# Substitutions in a minibinder against YtkD

A phenylalanine sat among leucine and valine side chains, ringed by charged loops, at the site on the target, the Bacillaceae nucleoside triphosphatase YtkD.

Target sequence: MEVFKDYNGGTVRLSFQKGSFLEKAKHVLVICRYKDSWLLTDHQERGWEFPGGKCEAGETIEEAARREVREETGALLDDLRFIGEYEVKLDGLSFVKAIYWGHAAELEKKDSYLETDGPVLFKGDLLAERMDSRFSFIMKDDVVKRSIEMLEGKL

Starting binder, 90 residues: MEVKVIDVESLEELDEVIEALESGELEVEGDREVYLRALRAVYKAIKLGYFKIDDGLEVSFHRVGDVVEATFYFPDDDALVEAVRITLDV

Predicted complex (target, then binder):
């Protein structure tokens, strides 16, 4: 269990074990690759970030992960693996997000990406460059950093 | 046991509800400050980008003993999907 502050001063508890929190994860974050690039989306208000969002009615967390990736980037995943969960606490509010790793087999061009401007294929050193103003606050805390470090140590 | 439901369709409307509670224009059963604490916390979380109000937001308040649980739901078709929960000591 790792504990730190996020960009907004929220308290984050990060675990790489499923079922570590009392509340079920109702949100998902998908750390995505496409070929030799990180697959991000260009959120119209927040900037560049990994795709994700809230589960819908009757949807499993894995179904939400695939749907959010397709909606925001057009990517069709051929691999999707659970990484961990994290809880955010801010001003008495708390919620749990699931973290998945995803590999995109193809990138479908869409007419609309809803609230985003579609996919961003990033080839640079993400951990070195994520503090740049183009990146969303979601990319700037230790959840993304620790998740990528865990994946690289396991690969 | 006390249950109250508040519906809003946007962040602006949520702010209007908060202001109406602060001024006393909107009356609620029980302690007004409890409702305000929950609504302000969610407003802040949405403003900071943790959540969105796409199709609206419903808040249900449920009191058991010295604890109030404010549950926030986002509509999805004919269902309500629980997304956020706030526990308040009263």
């Amino acid at each position: 269990m790792e504990v730190f502050k996020d960009y907004n001063g929220g308290t984050v508890r990060l675990s790489f074990q499923k079922g570590s929190f009392l509340e079920k994860a109702k949100h998902v974050l998908v750390i995505c690759r496409y070929k030799d690039s990180w697959l991000l989306t260009d959120h119209q208000e927040r900037g560049w970030e990994f795709p994700g969002g809230k589960c819908e009615a009757g949807e499993t967390i894995e179904e939400a992960a695939r749907r959010e990736v397709r909606e925001e980037t057009g990517a069709l995943l051929d691999d999707l693996r659970f990484i961990g969960e994290y809880e955010v606490k801010l001003d008495g509010l708390s919620f749990v997000k699931a973290i998945y790793w995803g590999h995109a087999a193809e990138l479908e061009k869409k007419d609309s990406y809803l609230e985003t401007d579609g996919p961003v294929l990033f080839k640079g050193d993400l951990l070195a460059e994520r503090m740049d103003s183009r990146f969303s606050f979601i990319m700037k805390d230790d959840v993304v950093k620790r998740s990528i470090e865990m994946l690289e140590g396991k690969l | 046991m006390e249950v109250k439901v508040i519906d809003v369709e946007s962040l602006e409307e949520l702010d209007e509800v908060i202001e109406a509670l602060e001024s006393g224009e909107l009356e609620v059963e029980g302690d007004r400050e409890v409702y305000l604490r929950a609504l302000r916390a969610v407003y802040k979380a949405i403003k900071l980008g943790y959540f969105k109000i796409d199709d609206g937001l419903e808040v249900s308040f449920h009191r058991v003993g010295d604890v109030v649980e404010a549950t926030f739901y986002f509509p999805d078709d004919d269902a309500l999907v629980e997304a956020v929960r706030i526990t308040l000591d009263v």

Every structure and outcome here reflects a prediction model's view of the interface, not a laboratory measurement.

## 1. Glycine 49 to alanine

The binder's loop residue Gly49 grazed target Arg46 and Phe137. One would have expected the alanine candidate to bind more weakly than the starting design. It could not be placed confidently, perhaps because the loop needed glycine's small size or backbone freedom.

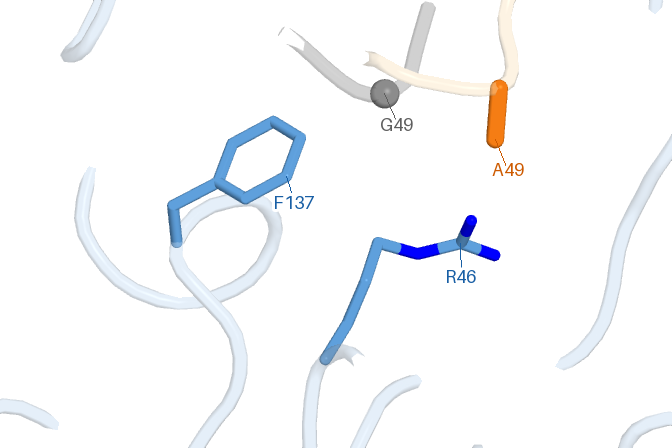
Glycine 49 to alanine near target Arg46 and Phe137, with the old residue gray, the new one orange and target residues blue. Dashes in these pictures mark polar contacts in a single prediction; the text counts only contacts that most of the models share.

## 2. Isoleucine 86 to asparagine

Ile86, on the binder's fourth strand, rested against target Gly92 and Leu93. The candidate was predicted to bind less tightly than the start. No reliable arrangement emerged; in this background, the strand may have depended on that hydrophobic contact.

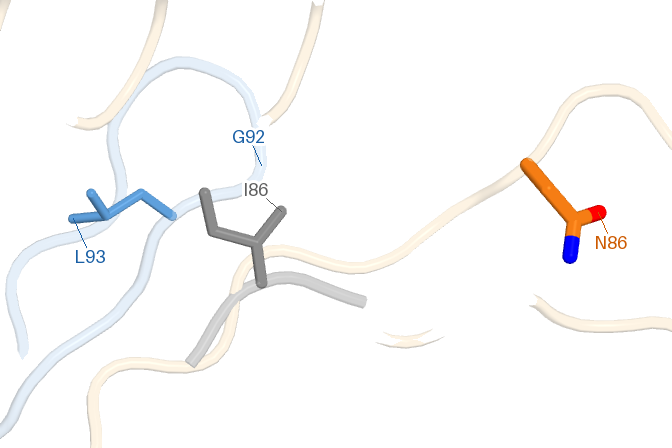
Isoleucine 86 to asparagine, overlaid on the earlier pose, with target Gly92 and Leu93.

## 3. Aspartate 78 to proline, glutamate 82 to arginine, threonine 87 to isoleucine

In a binder loop, Asp78 had no steady partner and Glu82 formed a salt bridge with target Lys26; strand residue Thr87 brushed target Gly92. The candidate performed worse than the start in the model. Its placement was uncertain. Arginine may have repelled the lysine, but the substitutions were not separated.

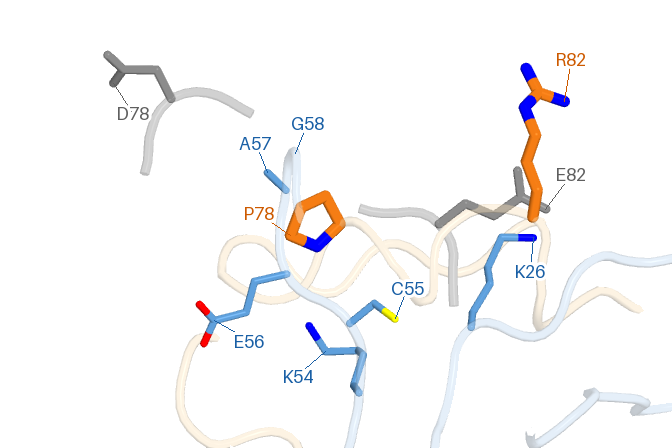
Glutamate 82 to arginine and aspartate 78 to proline, overlaid on the earlier pose near target Lys26, Glu56 and Ala57.

## 4. Lysine 44 to asparagine, leucine 48 to histidine, phenylalanine 51 to glutamine

On the binder's second helix, Lys44 paired with target Asp91 and Leu48 touched target Asn8. Binder loop residue Phe51 lay against target His27, Leu93 and Phe95. Per the model, binding moved downward from the start. The complex was poorly defined, plausibly because a charge and two hydrophobic side chains went together.

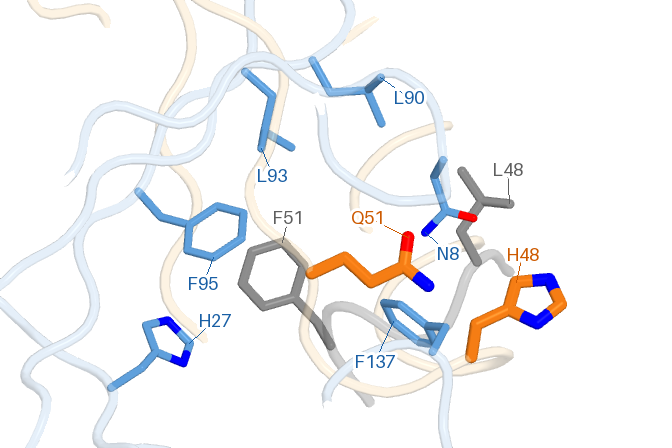
Phenylalanine 51 to glutamine and leucine 48 to histidine, overlaid on the earlier pose near target Asn8, His27, Leu93 and Phe95.

## 5. Alanine 41 to histidine, tyrosine 50 to asparagine, alanine 83 to glutamine

Binder loop residue Tyr50 hydrogen-bonded to target Asp6 and Asn8 and nestled against Val88, Leu90 and Phe95. The binder's helical Ala41 skimmed target Asp91 and Leu93, and its strand residue Ala83 skimmed target Lys26, His27 and Phe95. This was likely a poorer binder than the start, by prediction. No dependable pose resulted; losing the ring and crowding the alanine sites were both possible causes.

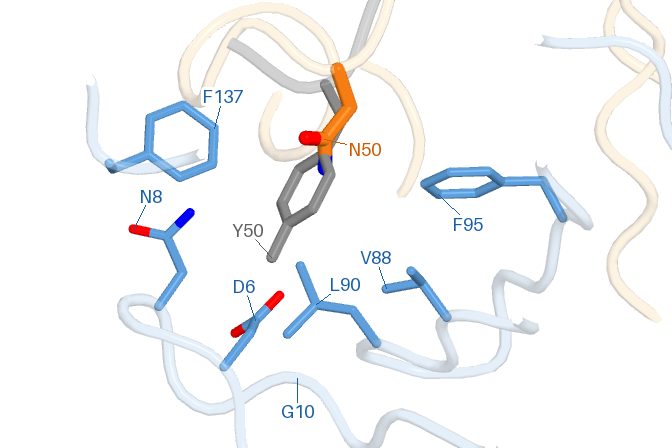
Tyrosine 50 to asparagine, overlaid on the earlier pose near target Asp6, Asn8, Val88, Leu90 and Phe95.

## 6. Alanine 45 to valine

Ala45, on the binder's second helix, only just reached target Leu93. One would have expected this candidate to bind about as tightly as the start, which was retained. Valine met Leu93 more fully, binder Gly49 gained a backbone hydrogen bond to target Arg46, and binder Tyr50 reached target Phe137. However, Tyr50 lost target Leu90 and binder Phe51 lost Leu93, so the changes may have cancelled.

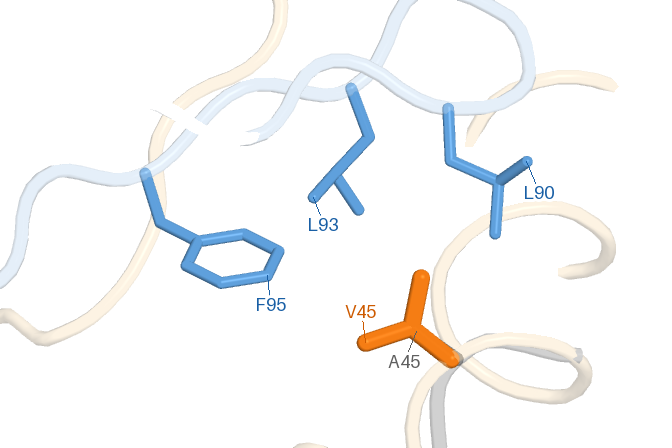
Alanine 45 to valine, with target Leu90, Leu93 and Phe95.

## 7. Tyrosine 50 to serine, phenylalanine 74 to tryptophan, alanine 83 to glutamine

Binder Tyr50 linked target Asp6 and Asn8 with the hydrophobic patch around Phe95, which binder Ala83 grazed. Phe74, in a binder loop, leaned on target Lys54. The candidate was predicted to bind less tightly than the start. It found no convincing placement. Serine probably could not span tyrosine's contacts, though either other substitution could have contributed.

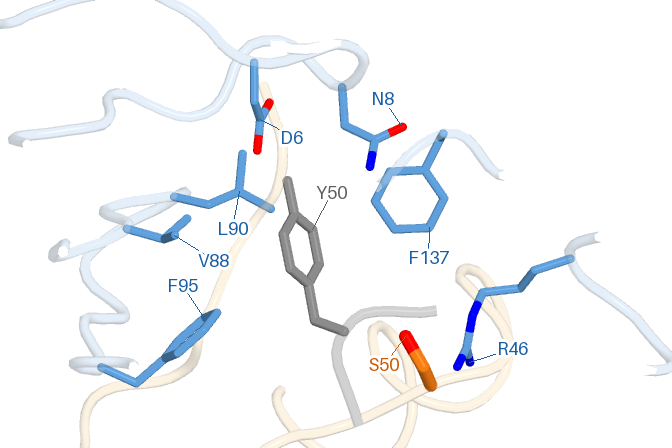
Tyrosine 50 to serine, overlaid on the earlier pose near target Asp6, Asn8, Val88, Leu90 and Phe95.

## 8. Phenylalanine 74 to tyrosine, valine 84 to glycine

Binder Phe74 touched target Lys54, while Val84, on the binder's fourth strand, touched target Leu93. The candidate performed better than the start in the model and became the best design so far. Tyr74 kept the lysine contact and hydrogen-bonded to target His27, as its added hydroxyl would allow. Gly84 merely brushed target Ser94 and Phe95, perhaps making room for binder Phe72, which now reached Leu93. Binder Glu82 lost its salt bridge. Neither substitution could be credited alone.

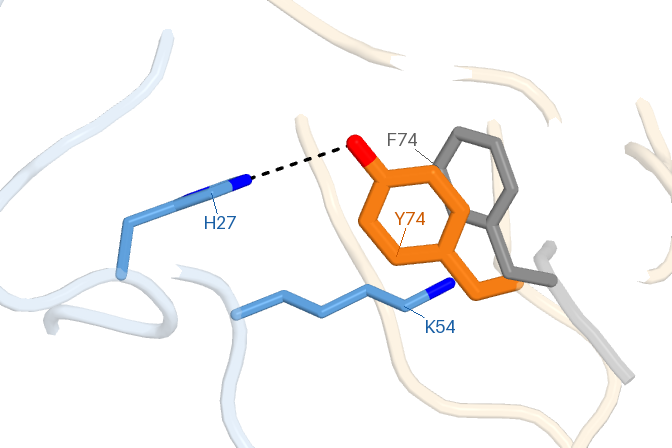
Phenylalanine 74 to tyrosine, with target His27 and Lys54.

## 9. Isoleucine 86 to asparagine

In the updated binder, Ile86 contacted target Leu93. Per the model, binding moved upward from the best design so far, and asparagine was kept. It lay against target Gly92 and Leu93 and hydrogen-bonded to the backbone of Asp91. The same substitution had hurt in candidate 2, suggesting that the intervening changes positioned the strand to use the amide.

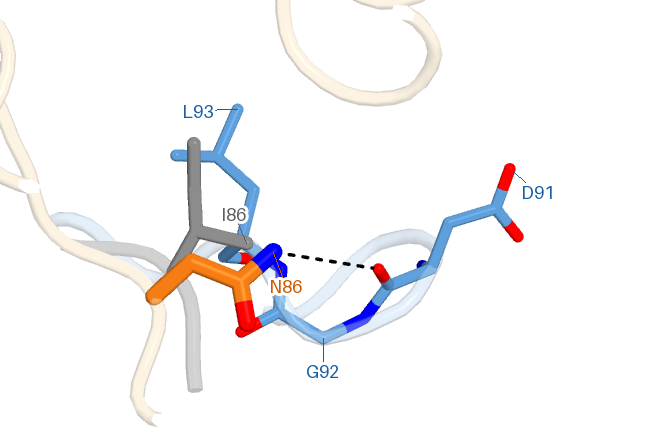
Isoleucine 86 to asparagine, with target Asp91, Gly92 and Leu93.

## 10. Glycine 84 to asparagine, asparagine 86 to tyrosine

Binder Gly84 lightly touched target Leu93, Ser94 and Phe95, while binder Asn86 held the target's Asp91 backbone. The prediction was for a far poorer binder than the best design so far. No trustworthy pose remained. The added bulk may have pushed the strand away from the target.

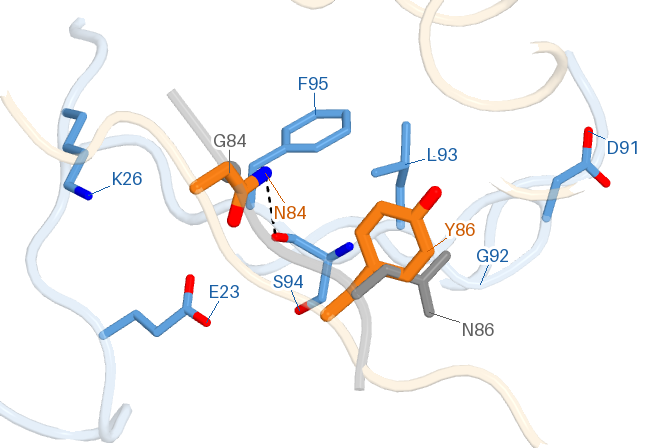
Asparagine 86 to tyrosine and glycine 84 to asparagine, with target Asp91 through Phe95.

## 11. Glutamate 82 to proline

By now, binder loop residue Glu82 only grazed target Lys26. One would have expected the proline candidate to bind more tightly than the best design so far, and it was carried forward. Proline skimmed target Glu23, Lys24 and Lys26, and that last lysine gained a salt bridge with binder Asp77 and contact with binder Val81. Binder Asp76 left the like-charged target Glu56, although a salt bridge and a hydrogen bond were also lost. Proline probably acted by reshaping the loop.

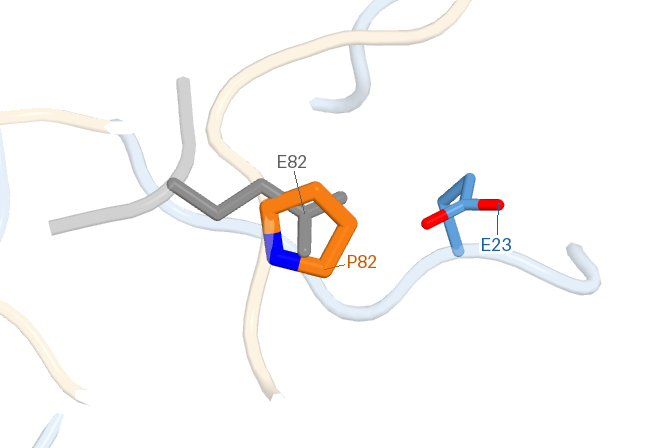
Glutamate 82 to proline, with target Glu23.

## 12. Phenylalanine 51 to leucine, asparagine 86 to lysine

Binder Phe51 covered target Leu93 and Phe95, and binder Asn86 engaged target Asp91 through Leu93. In the model, this candidate performed far worse than the best design so far. Leu51 kept only Phe95, Lys86 preserved asparagine's contacts, and binder Lys52 lost its packing against target Glu115. These modest changes did not explain so large a drop.

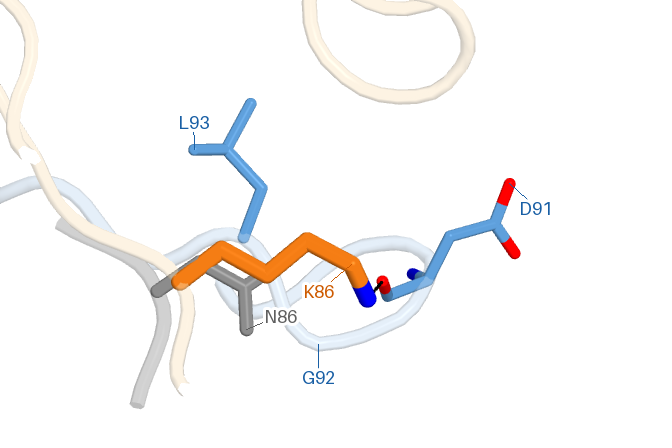
Asparagine 86 to lysine, with target Asp91, Gly92 and Leu93.

## 13. Phenylalanine 51 to isoleucine, lysine 52 to aspartate, aspartate 89 to proline

Binder Phe51 touched target Leu93 and Phe95, and its loop neighbour Lys52 paired with target Glu115. Asp89, on the binder's fourth strand, had no lasting contact. Per the model, binding moved upward from the best design so far, and all three substitutions were kept. Ile51 met target His27 and Phe95, Asp52 formed a salt bridge with target Lys54, and Pro89 found no steady partner. The reversed charge may have suited this lysine-bearing edge, but no substitution was isolated.

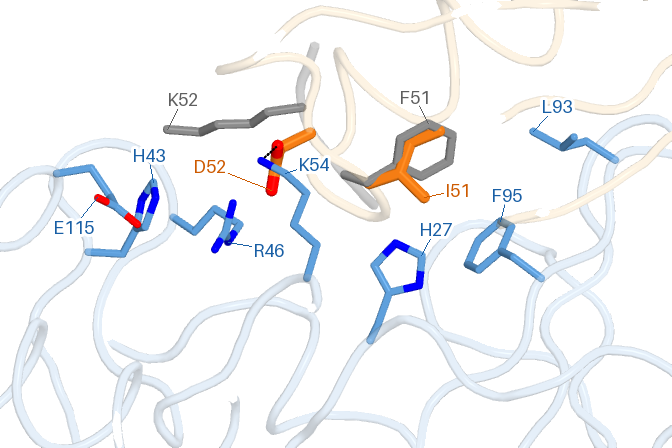
Phenylalanine 51 to isoleucine and lysine 52 to aspartate, with target His27, Lys54, Phe95 and Glu115.

## 14. Alanine 83 to glutamine

Ala83, on the binder's fourth strand, sat against target Lys26. The candidate was predicted to bind far less tightly than the best design so far. Glutamine still touched Lys26, while binder Val81 lost target Lys24. The contacts explained little, though the longer side chain may have displaced the adjoining loop. It might also have burdened candidates 5 and 7.

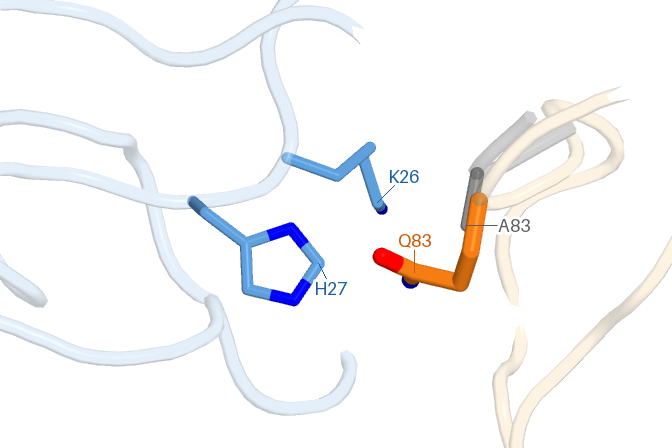
Alanine 83 to glutamine, with target Lys26 and His27.

## 15. Asparagine 86 to isoleucine

Binder Asn86 hydrogen-bonded to the target's Asp91 backbone and touched Gly92 and Leu93. The reversion was computed to be a poorer binder than the best design so far. Isoleucine kept only Leu93. Despite new contacts from binder Ala45 and Thr87, hydrogen bonds from binder Tyr50 to target Lys97 and binder Arg85 to target Ser94 were lost. In this background, the amide seemed to help seat the wider interface.

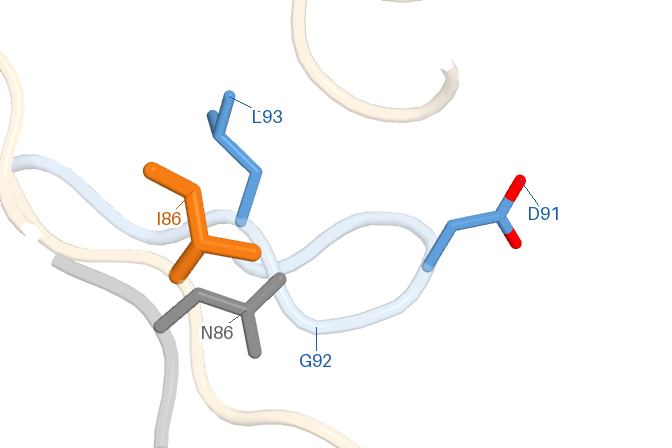
Asparagine 86 to isoleucine, with target Asp91, Gly92 and Leu93.

## The final design and the target's preferences

Candidate 13 was the best overall, predicted to bind far better than the start. It carried the new residues Ile51, Asp52, Tyr74, Pro82, Gly84, Asn86 and Pro89.

Final sequence: MEVKVIDVESLEELDEVIEALESGELEVEGDREVYLRALRAVYKAIKLGYIDIDDGLEVSFHRVGDVVEATFYYPDDDALVPAGRNTLPV

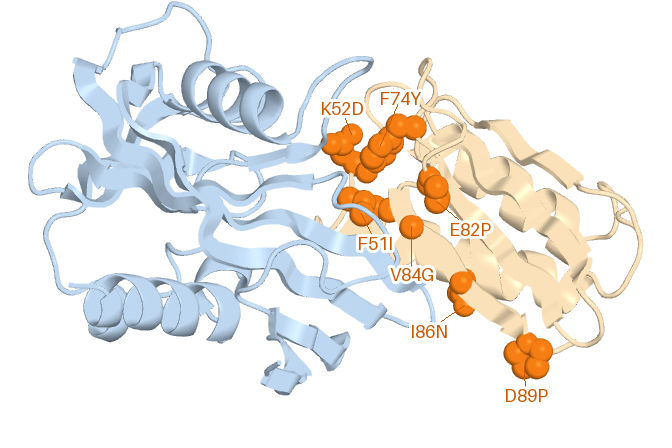
The final complex, with the target pale blue, the binder pale orange and side chains that differ from the start as orange spheres.

The predictions favored hydrophobic cover for target Val88, Leu90, Leu93, Phe95 and Phe137, supplied chiefly by binder Val42, Tyr50, Ile51 and Phe72. Tyrosines at binder positions 50 and 74 combined packing with hydrogen bonds, the first to target Asp6 and Asn8, the second to target His27. Complementary charges lined the rim: binder Lys44 met target Asp91, binder Asp52 and Asp55 met target Lys54, and binder Arg85 met target Glu23 while pairing backbones with target Ser94.

Along the binder's fourth strand, the predictions favored small residues at 83 and 84, a proline just before them, and asparagine at 86 once Tyr74 and Gly84 were present. They disfavored alanine at 49 and glutamine at 83. Small polar replacements for Tyr50, and tyrosine or lysine at 86, also looked best avoided, although these were tried only alongside other substitutions.